The target is the exodeoxyribonuclease 7 small subunit.

Target sequence: MKKMTYEQALKRLEEIVQILEQGSKPLEETMKLYEEATALAAFCGECLDKAEQKITALAGLKPGADEDDDV

Starting antibody Fv, numbered sequentially along each chain: VH: QVQLVQSGAEVKKPGASVKVSCKASGYTSLIIVINWVRQAPGQGLEWMGWIFLNIPNKDYAQKVQGRVTMTADTSTSTAYMDLRSLRSDDTAVYYCARDADGYFKDEMDVWGQGTTVTVSS VL: DIVMTQTPLSLSVTPGQPASISCKSSQSLLYSDGDTKLYWYLQKPGQPPQLLIYEVSNRASGVPDRFSGSGSGTDFTLKISRVEAEDVGIYYCMQSLDARYTFGQGTKVEIK

Predicted starting complex, target first:
């Protein structure tokens, strides 16, 4: 079990965006929500970077990689 | 370089509470996990829980659930561990330790200097 | 909780001789992503613990190559090929499979 999954982080990020769009929270709470959202976005970015690296590695493992128009 | 600096030693009576701080510095990651690990005199290491510094996620060891509260102040990069209803067997050195950088890393690669908490009548 | 059992609990070694420490878990530490969640720490006298080995066999930064980790599933070993005076301390294995960490009891290594 991971401490946080990509899906959990994305779901929480979406919740924070909805709260902030309502504009109903005190300034101090709003600032804490922005800090949390920034950290969640960074985490999601790291998850996506790792996924992209894995996809790139899998594509490079294709047998007899063709050099046609795939660039 | 990443450093974790803890608050000073505490002497408490049974039934009191103690709050230990752990200030993180020298990091560039926005995602930092701080673990709390204690060691009673002559005993092994006991993990107490972890907390993110800037996300509300945390978890506690079952043995200390109900008596511990872990909090964080992102503006000062400081984690706190508050242990309540102290007993003599809570006498220990309390360490904070961060997980290594990376979103799937669980190794604790940087440790604080430790905080001695003594609970005595 | 996952129980981590270390043997021996104490080890007295002549300098320059090898040492071996066993760590057994109550369940497999293989995570679904292929990583095995087993770690080793050394606590030297009067110091905080320090990371030695992560994910079974990877040495942490600055750890000499005389330290090696091995194992899989539930059975793990830390080996010191030639024990030196600076290796004295208590060695702990740790698991993180469920994001809840547990340590073994520790193995005290002394120079005889």

All structures and binding effects described here are computed predictions, and none has been checked by experiment.

The first round makes the heavy chain change I31L, and predicted affinity stays about level. Heavy Ile31, in CDR-H1, rests against Phe43 on a target helix, and leucine does the same. Heavy Ile55 also picks up a contact with target Glu36. The aromatic ring seems equally suited to either hydrophobic side chain, and the starting design remains the parent, the best design so far on which each new change is made.

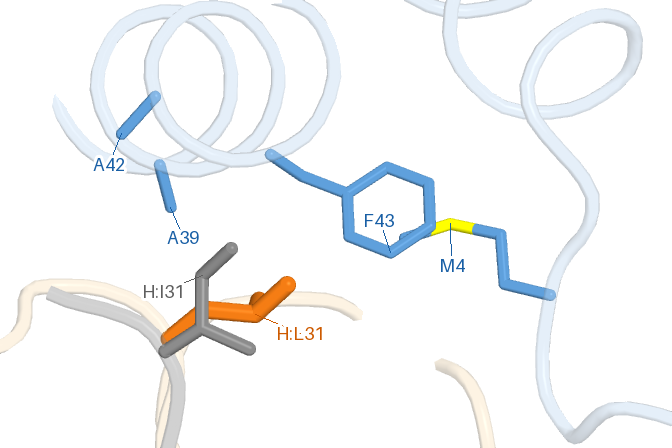
Heavy I31L near target Ala39, Ala42 and Phe43, with the old side chain in gray, the new one in orange and target residues in blue. Here and below, any dashes link polar atoms that lie close in one sampled model; a bond that most other predictions lack is treated as absent in the text.

Heavy D106L, in CDR-H3, has a roughly neutral predicted effect. The aspartate forms a salt bridge with target Lys3, whereas leucine only grazes that lysine. Heavy Asp99 also pairs with it in the parent, which may make this bridge dispensable. The change is not kept.

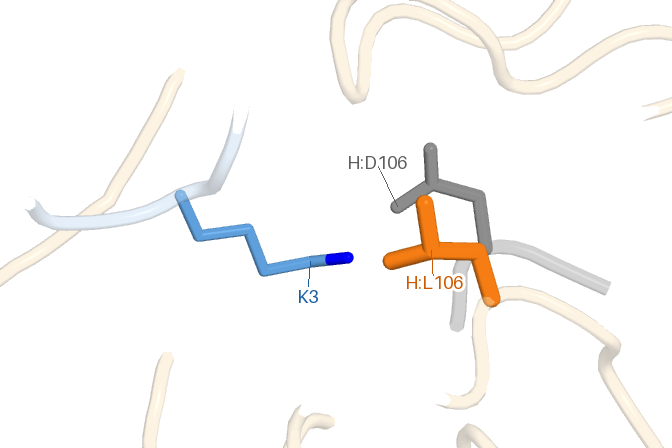
Heavy D106L beside target Lys3.

With heavy W50E, predicted affinity falls. The CDR-H2 tryptophan lies against target Lys3, and once it becomes glutamate the antibody can no longer be placed reliably on the target. An acid beside a lysine sounds attractive, but much of a lysine side chain is hydrocarbon, and a broad ring probably supports it better. The tryptophan stays.

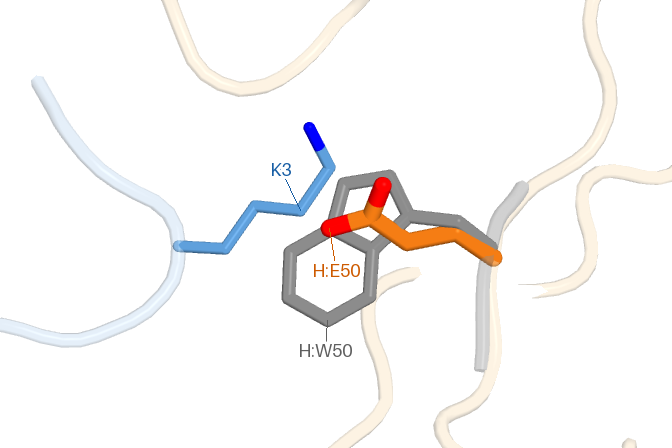
Heavy W50E overlaid on the parent's pose, with target Lys3.

Heavy P56K, also in CDR-H2, is expected to hurt. The proline makes only glancing contact with target Glu36, and the lysine variant has no trustworthy bound arrangement, so there is no evidence of a new charge pair. Proline restricts the backbone, and its value may lie in shaping the loop. The parent is retained.

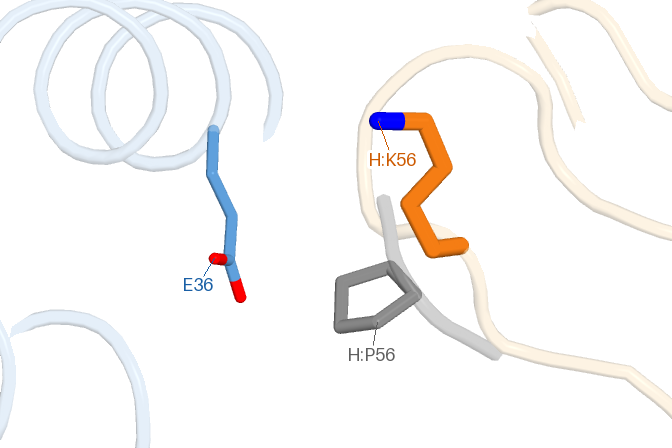
Heavy P56K superimposed on the parent's pose, next to target Glu36.

Light Y101I leaves predicted binding essentially unchanged. This CDR-L3 tyrosine leans on target Lys3 and hydrogen bonds to it, while isoleucine makes no lasting contact with the target. The contacts do not explain why that loss costs so little. With nothing gained, the tyrosine remains.

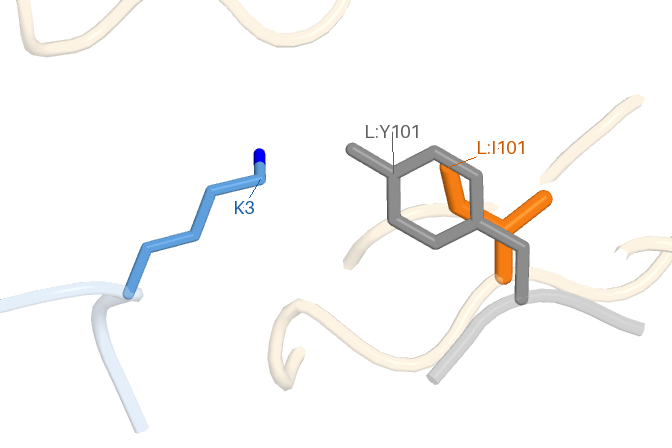
Light Y101I and target Lys3.

Heavy I55R gives a poorer predicted binder. In the parent, this CDR-H2 isoleucine nestles among target Met4, Ala39 and Leu40, a hydrophobic patch where the N-terminal loop meets a helix. With arginine, the modeled placement becomes uncertain. A charged group is probably a poor match for that oily surface, and the change is dropped.

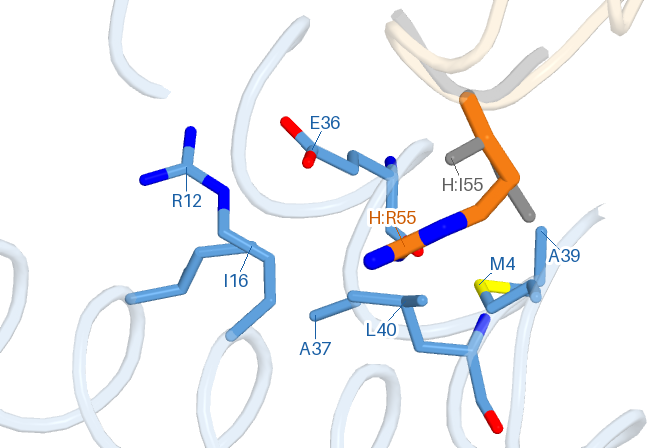
Heavy I55R laid over the parent's pose, among target residues including Met4, Ala39 and Leu40.

The next round tries heavy D99G in CDR-H3, and predicted affinity holds steady. Glycine gives up the aspartate's salt bridge with target Lys3 and has no consistent contact of its own. Elsewhere, light Asp33 and Asp35 gain salt bridges with target Lys50, which may offset the loss. The parent stays as it is.

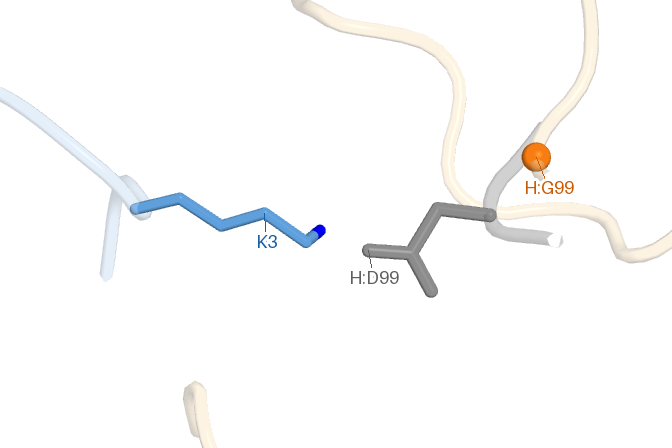
Heavy D99G alongside target Lys3.

For heavy N57L/K58S, the predicted effect is positive. Heavy Asn57 only brushes target Lys3 and Met4, but leucine settles against the methionine. Its CDR-H2 neighbor at position 58 has no persistent target contact as either lysine or serine. Better hydrophobic cover for target Met4 is a plausible explanation, though removing a positive charge could also help near the target's lysine-rich N-terminus. Neither change is tested alone, so the credit belongs to the pair, and both enter the new parent.

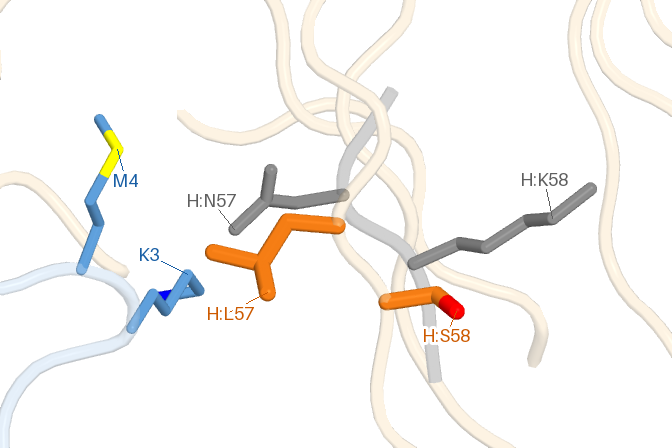
Heavy N57L/K58S with target Lys3 and Met4.

On this parent, light K37D makes no appreciable difference to predicted affinity. The CDR-L1 lysine does not engage the target, while aspartate forms a salt bridge with target Lys2. The surroundings shift too: heavy Asp106 pairs with the same lysine and light Ala99 touches it, but heavy Phe104 moves from target Lys2 to Met1, and light Leu97 loses its backbone hydrogen bond to that methionine. The gains and losses appear to cancel, so the change is left behind.

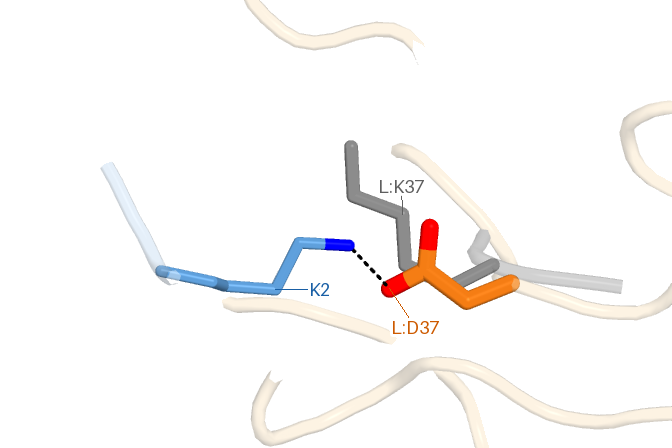
Light K37D next to target Lys2.

Heavy L30P/D106E is predicted to bind about as well as the parent. In CDR-H1, proline trades the leucine's contacts with target Thr38 and Ala39 for Ala42, about a turn along the helix. In CDR-H3, glutamate keeps the negative charge but loses the salt bridge to target Lys3, showing that even a conservative swap can disturb a charge pair. Neither change is carried forward.

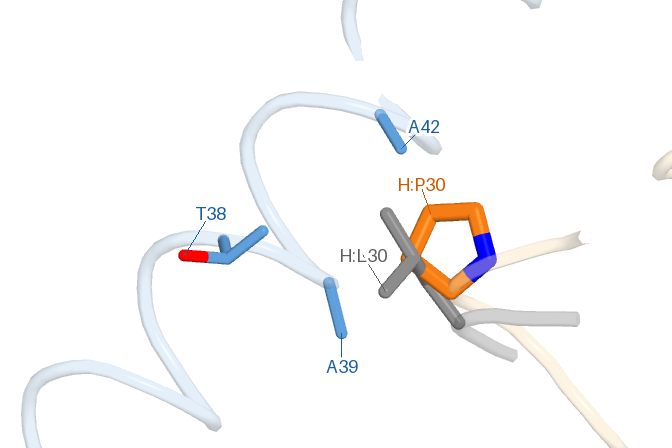
Heavy L30P beside target Thr38, Ala39 and Ala42.

Heavy I55R/Y103E is expected to reduce affinity sharply. The parent's isoleucine covers target Met4, Ala39 and Leu40, and its CDR-H3 tyrosine lies against target Phe43 and Glu46. With both replaced, the model finds no dependable way to seat the antibody. Arginine alone is already unfavorable in the starting design, and the glutamate may add to the damage by replacing an aromatic contact with an acid near target Glu46. Its share is not isolated, and the pair is discarded.

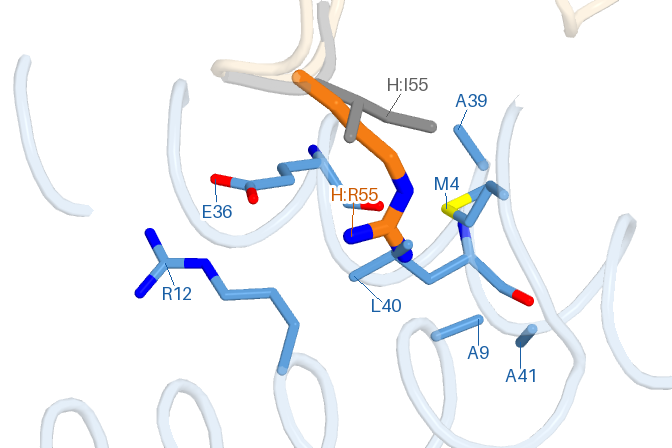
Heavy I55R placed on the parent's pose, with target residues including Met4, Glu36, Ala39 and Leu40.

Combining heavy P56Y with light A99I has a negative predicted effect. In the current parent the proline sits against target Glu36, which tyrosine hardly reaches. In CDR-L3, isoleucine extends the alanine's contact with target Lys3 to Met1 and Lys2 as well, yet that wider footprint does not rescue the pair. Losing the proline would be an explanation consistent with heavy P56K, but either change could be responsible. Both are set aside.

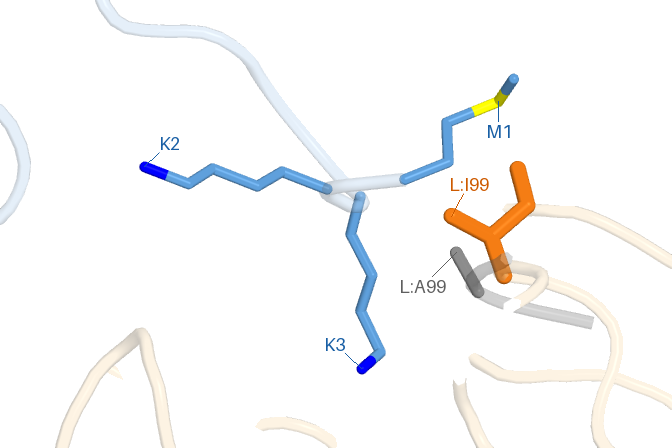
Light A99I with target Met1, Lys2 and Lys3.

Heavy I55D makes predicted affinity fall. Aspartate still touches target Met4 and forms a salt bridge with target Arg12, but it leaves Ala39 and Leu40 and sits close to the like charge of target Glu36. New contacts appear elsewhere, while heavy Ile31, Tyr103 and Phe104 lose their respective contacts with target Phe43, Glu46 and Lys2. Since both a positive and a negative side chain fare poorly here, the patch seems to need a hydrophobic partner. The isoleucine stays.

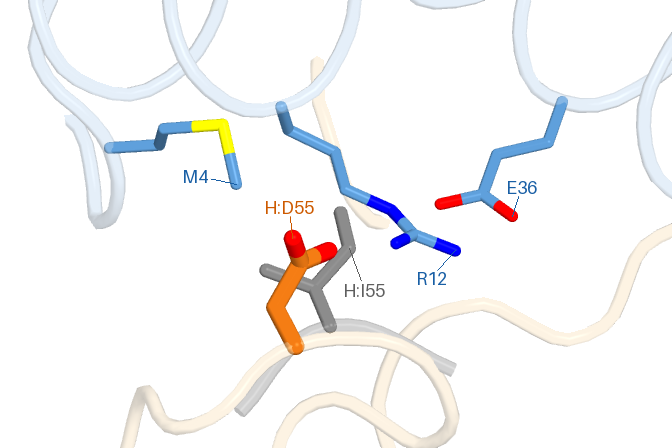
Heavy I55D with target Met4, Arg12 and Glu36, the parent overlaid on the variant's pose.

Light D33F, in CDR-L1, is a poorer predicted binder. In this parent the aspartate forms a salt bridge with target Lys50, while phenylalanine rests against target Lys54 instead. A ring apparently offers this basic stretch of helix less than a negative charge does, and the change is rejected.

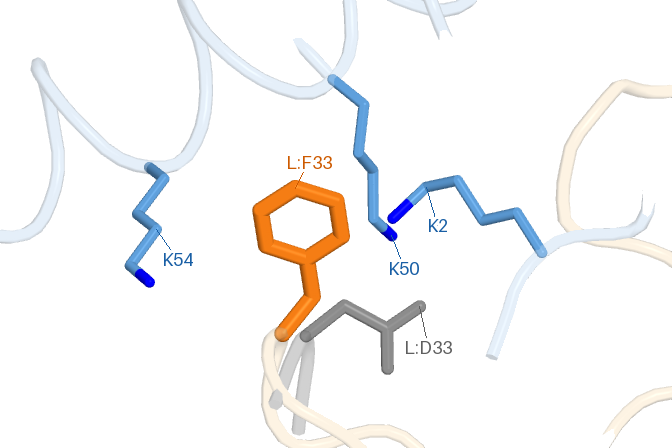
Light D33F near target Lys2, Lys50 and Lys54.

With heavy N54R, predicted affinity rises. The CDR-H2 asparagine only skims target Glu36 and Ala39, whereas the longer arginine lies against Ala39. Heavy Ile31 gains contact with target Glu46, and heavy Thr74, in the framework, reaches target Glu35. Heavy Tyr103 shifts from target Phe43 to Lys50, which heavy Phe104 releases. Arginine's reach and positive charge probably suit this acidic end of the helical site, although the wider adjustment may also contribute. This variant becomes the parent.

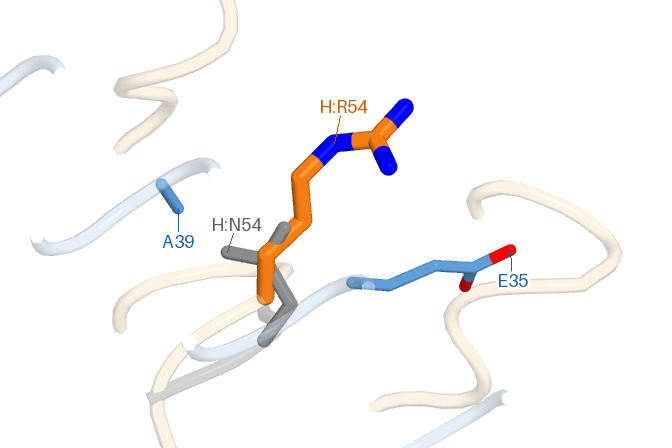
Heavy N54R beside target Glu35 and Ala39.

Light D33R is expected to reduce affinity. In the new parent the aspartate has no stable target contact, and neither does arginine, though light Tyr31 loses touch with target Met1. Direct contacts at this position therefore do not explain the result. Both replacements tried here remove a negative charge, so a longer-range attraction to the target's lysines may be what matters. The aspartate is kept.

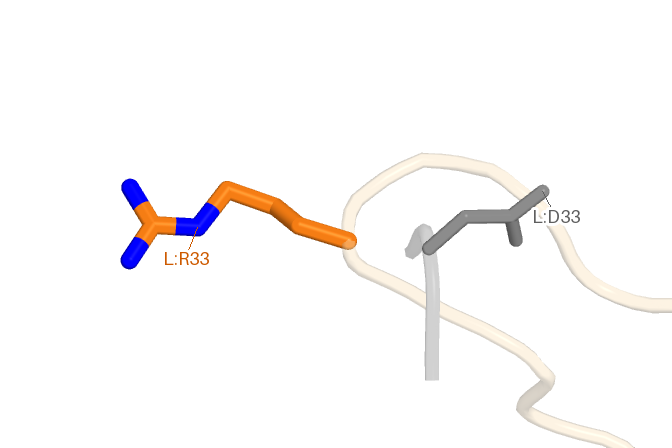
Light D33R, with the parent superimposed on the variant's pose.

Light L97I is expected to enhance affinity. Leucine and isoleucine at this CDR-L3 position make the same backbone-to-backbone hydrogen bond with target Met1. The visible difference is nearby, where light Tyr101 gains close contact with target Lys3. Isoleucine branches nearer the backbone and may subtly reposition the loop, making the benefit indirect. The change is adopted.

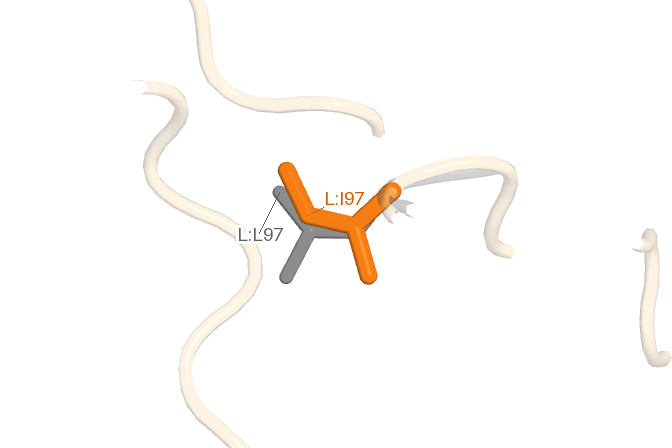
A close view of light L97I.

The best design overall carries heavy N54R/N57L/K58S and light L97I. It is a far better predicted binder than the starting antibody, and its interface is modeled with confidence. In that model, heavy Arg54 also forms a salt bridge with target Glu35.

Final sequence: VH: QVQLVQSGAEVKKPGASVKVSCKASGYTSLIIVINWVRQAPGQGLEWMGWIFLRIPLSDYAQKVQGRVTMTADTSTSTAYMDLRSLRSDDTAVYYCARDADGYFKDEMDVWGQGTTVTVSS VL: DIVMTQTPLSLSVTPGQPASISCKSSQSLLYSDGDTKLYWYLQKPGQPPQLLIYEVSNRASGVPDRFSGSGSGTDFTLKISRVEAEDVGIYYCMQSIDARYTFGQGTKVEIK

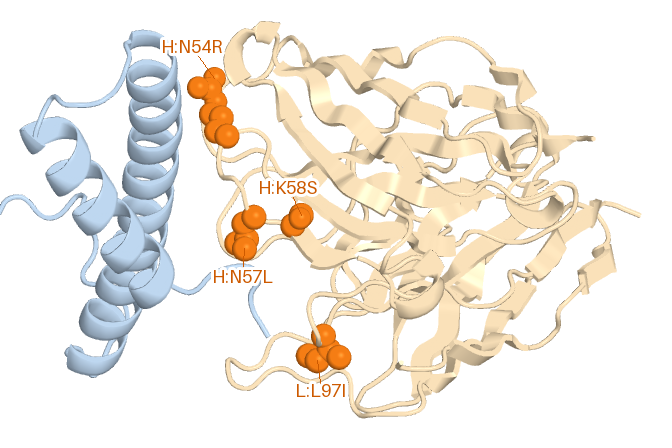
The whole final complex, with the target in pale blue, the antibody in pale orange and the side chains that differ from the start as orange spheres.

The predictions favor a binder that holds the target's N-terminal loop and the neighboring helical surface together, with heavy CDR-H2 spanning the two. That means hydrophobic side chains around target Met4, Ala39 and Leu40: isoleucine at heavy 55 and leucine at heavy 57, the latter supported only in combination with serine at heavy 58. They also favor tryptophan at heavy 50 against target Lys3, proline at heavy 56, and a long, positive arginine at heavy 54 near target Glu35. Further along the helix, heavy 31 accepts isoleucine or leucine against target Phe43, and heavy Tyr103 lays an aromatic side chain across target Lys2, Glu46, Cys47 and Lys50.

On the light chain, the models prefer isoleucine at 97, whose backbone holds target Met1, and an acid at 33. The polar contacts to target Lys3 from heavy Asp99, heavy Asp106 and light Tyr101 persist in the final design, though each can be lost singly from the starting antibody at little predicted cost. The changes to avoid are a charge of either sign at heavy 55, an acid in place of heavy Trp50, and replacement of heavy Pro56 or light Asp33. Against this target, a new salt bridge is not expected to help when it comes at the expense of existing packing or a backbone hydrogen bond.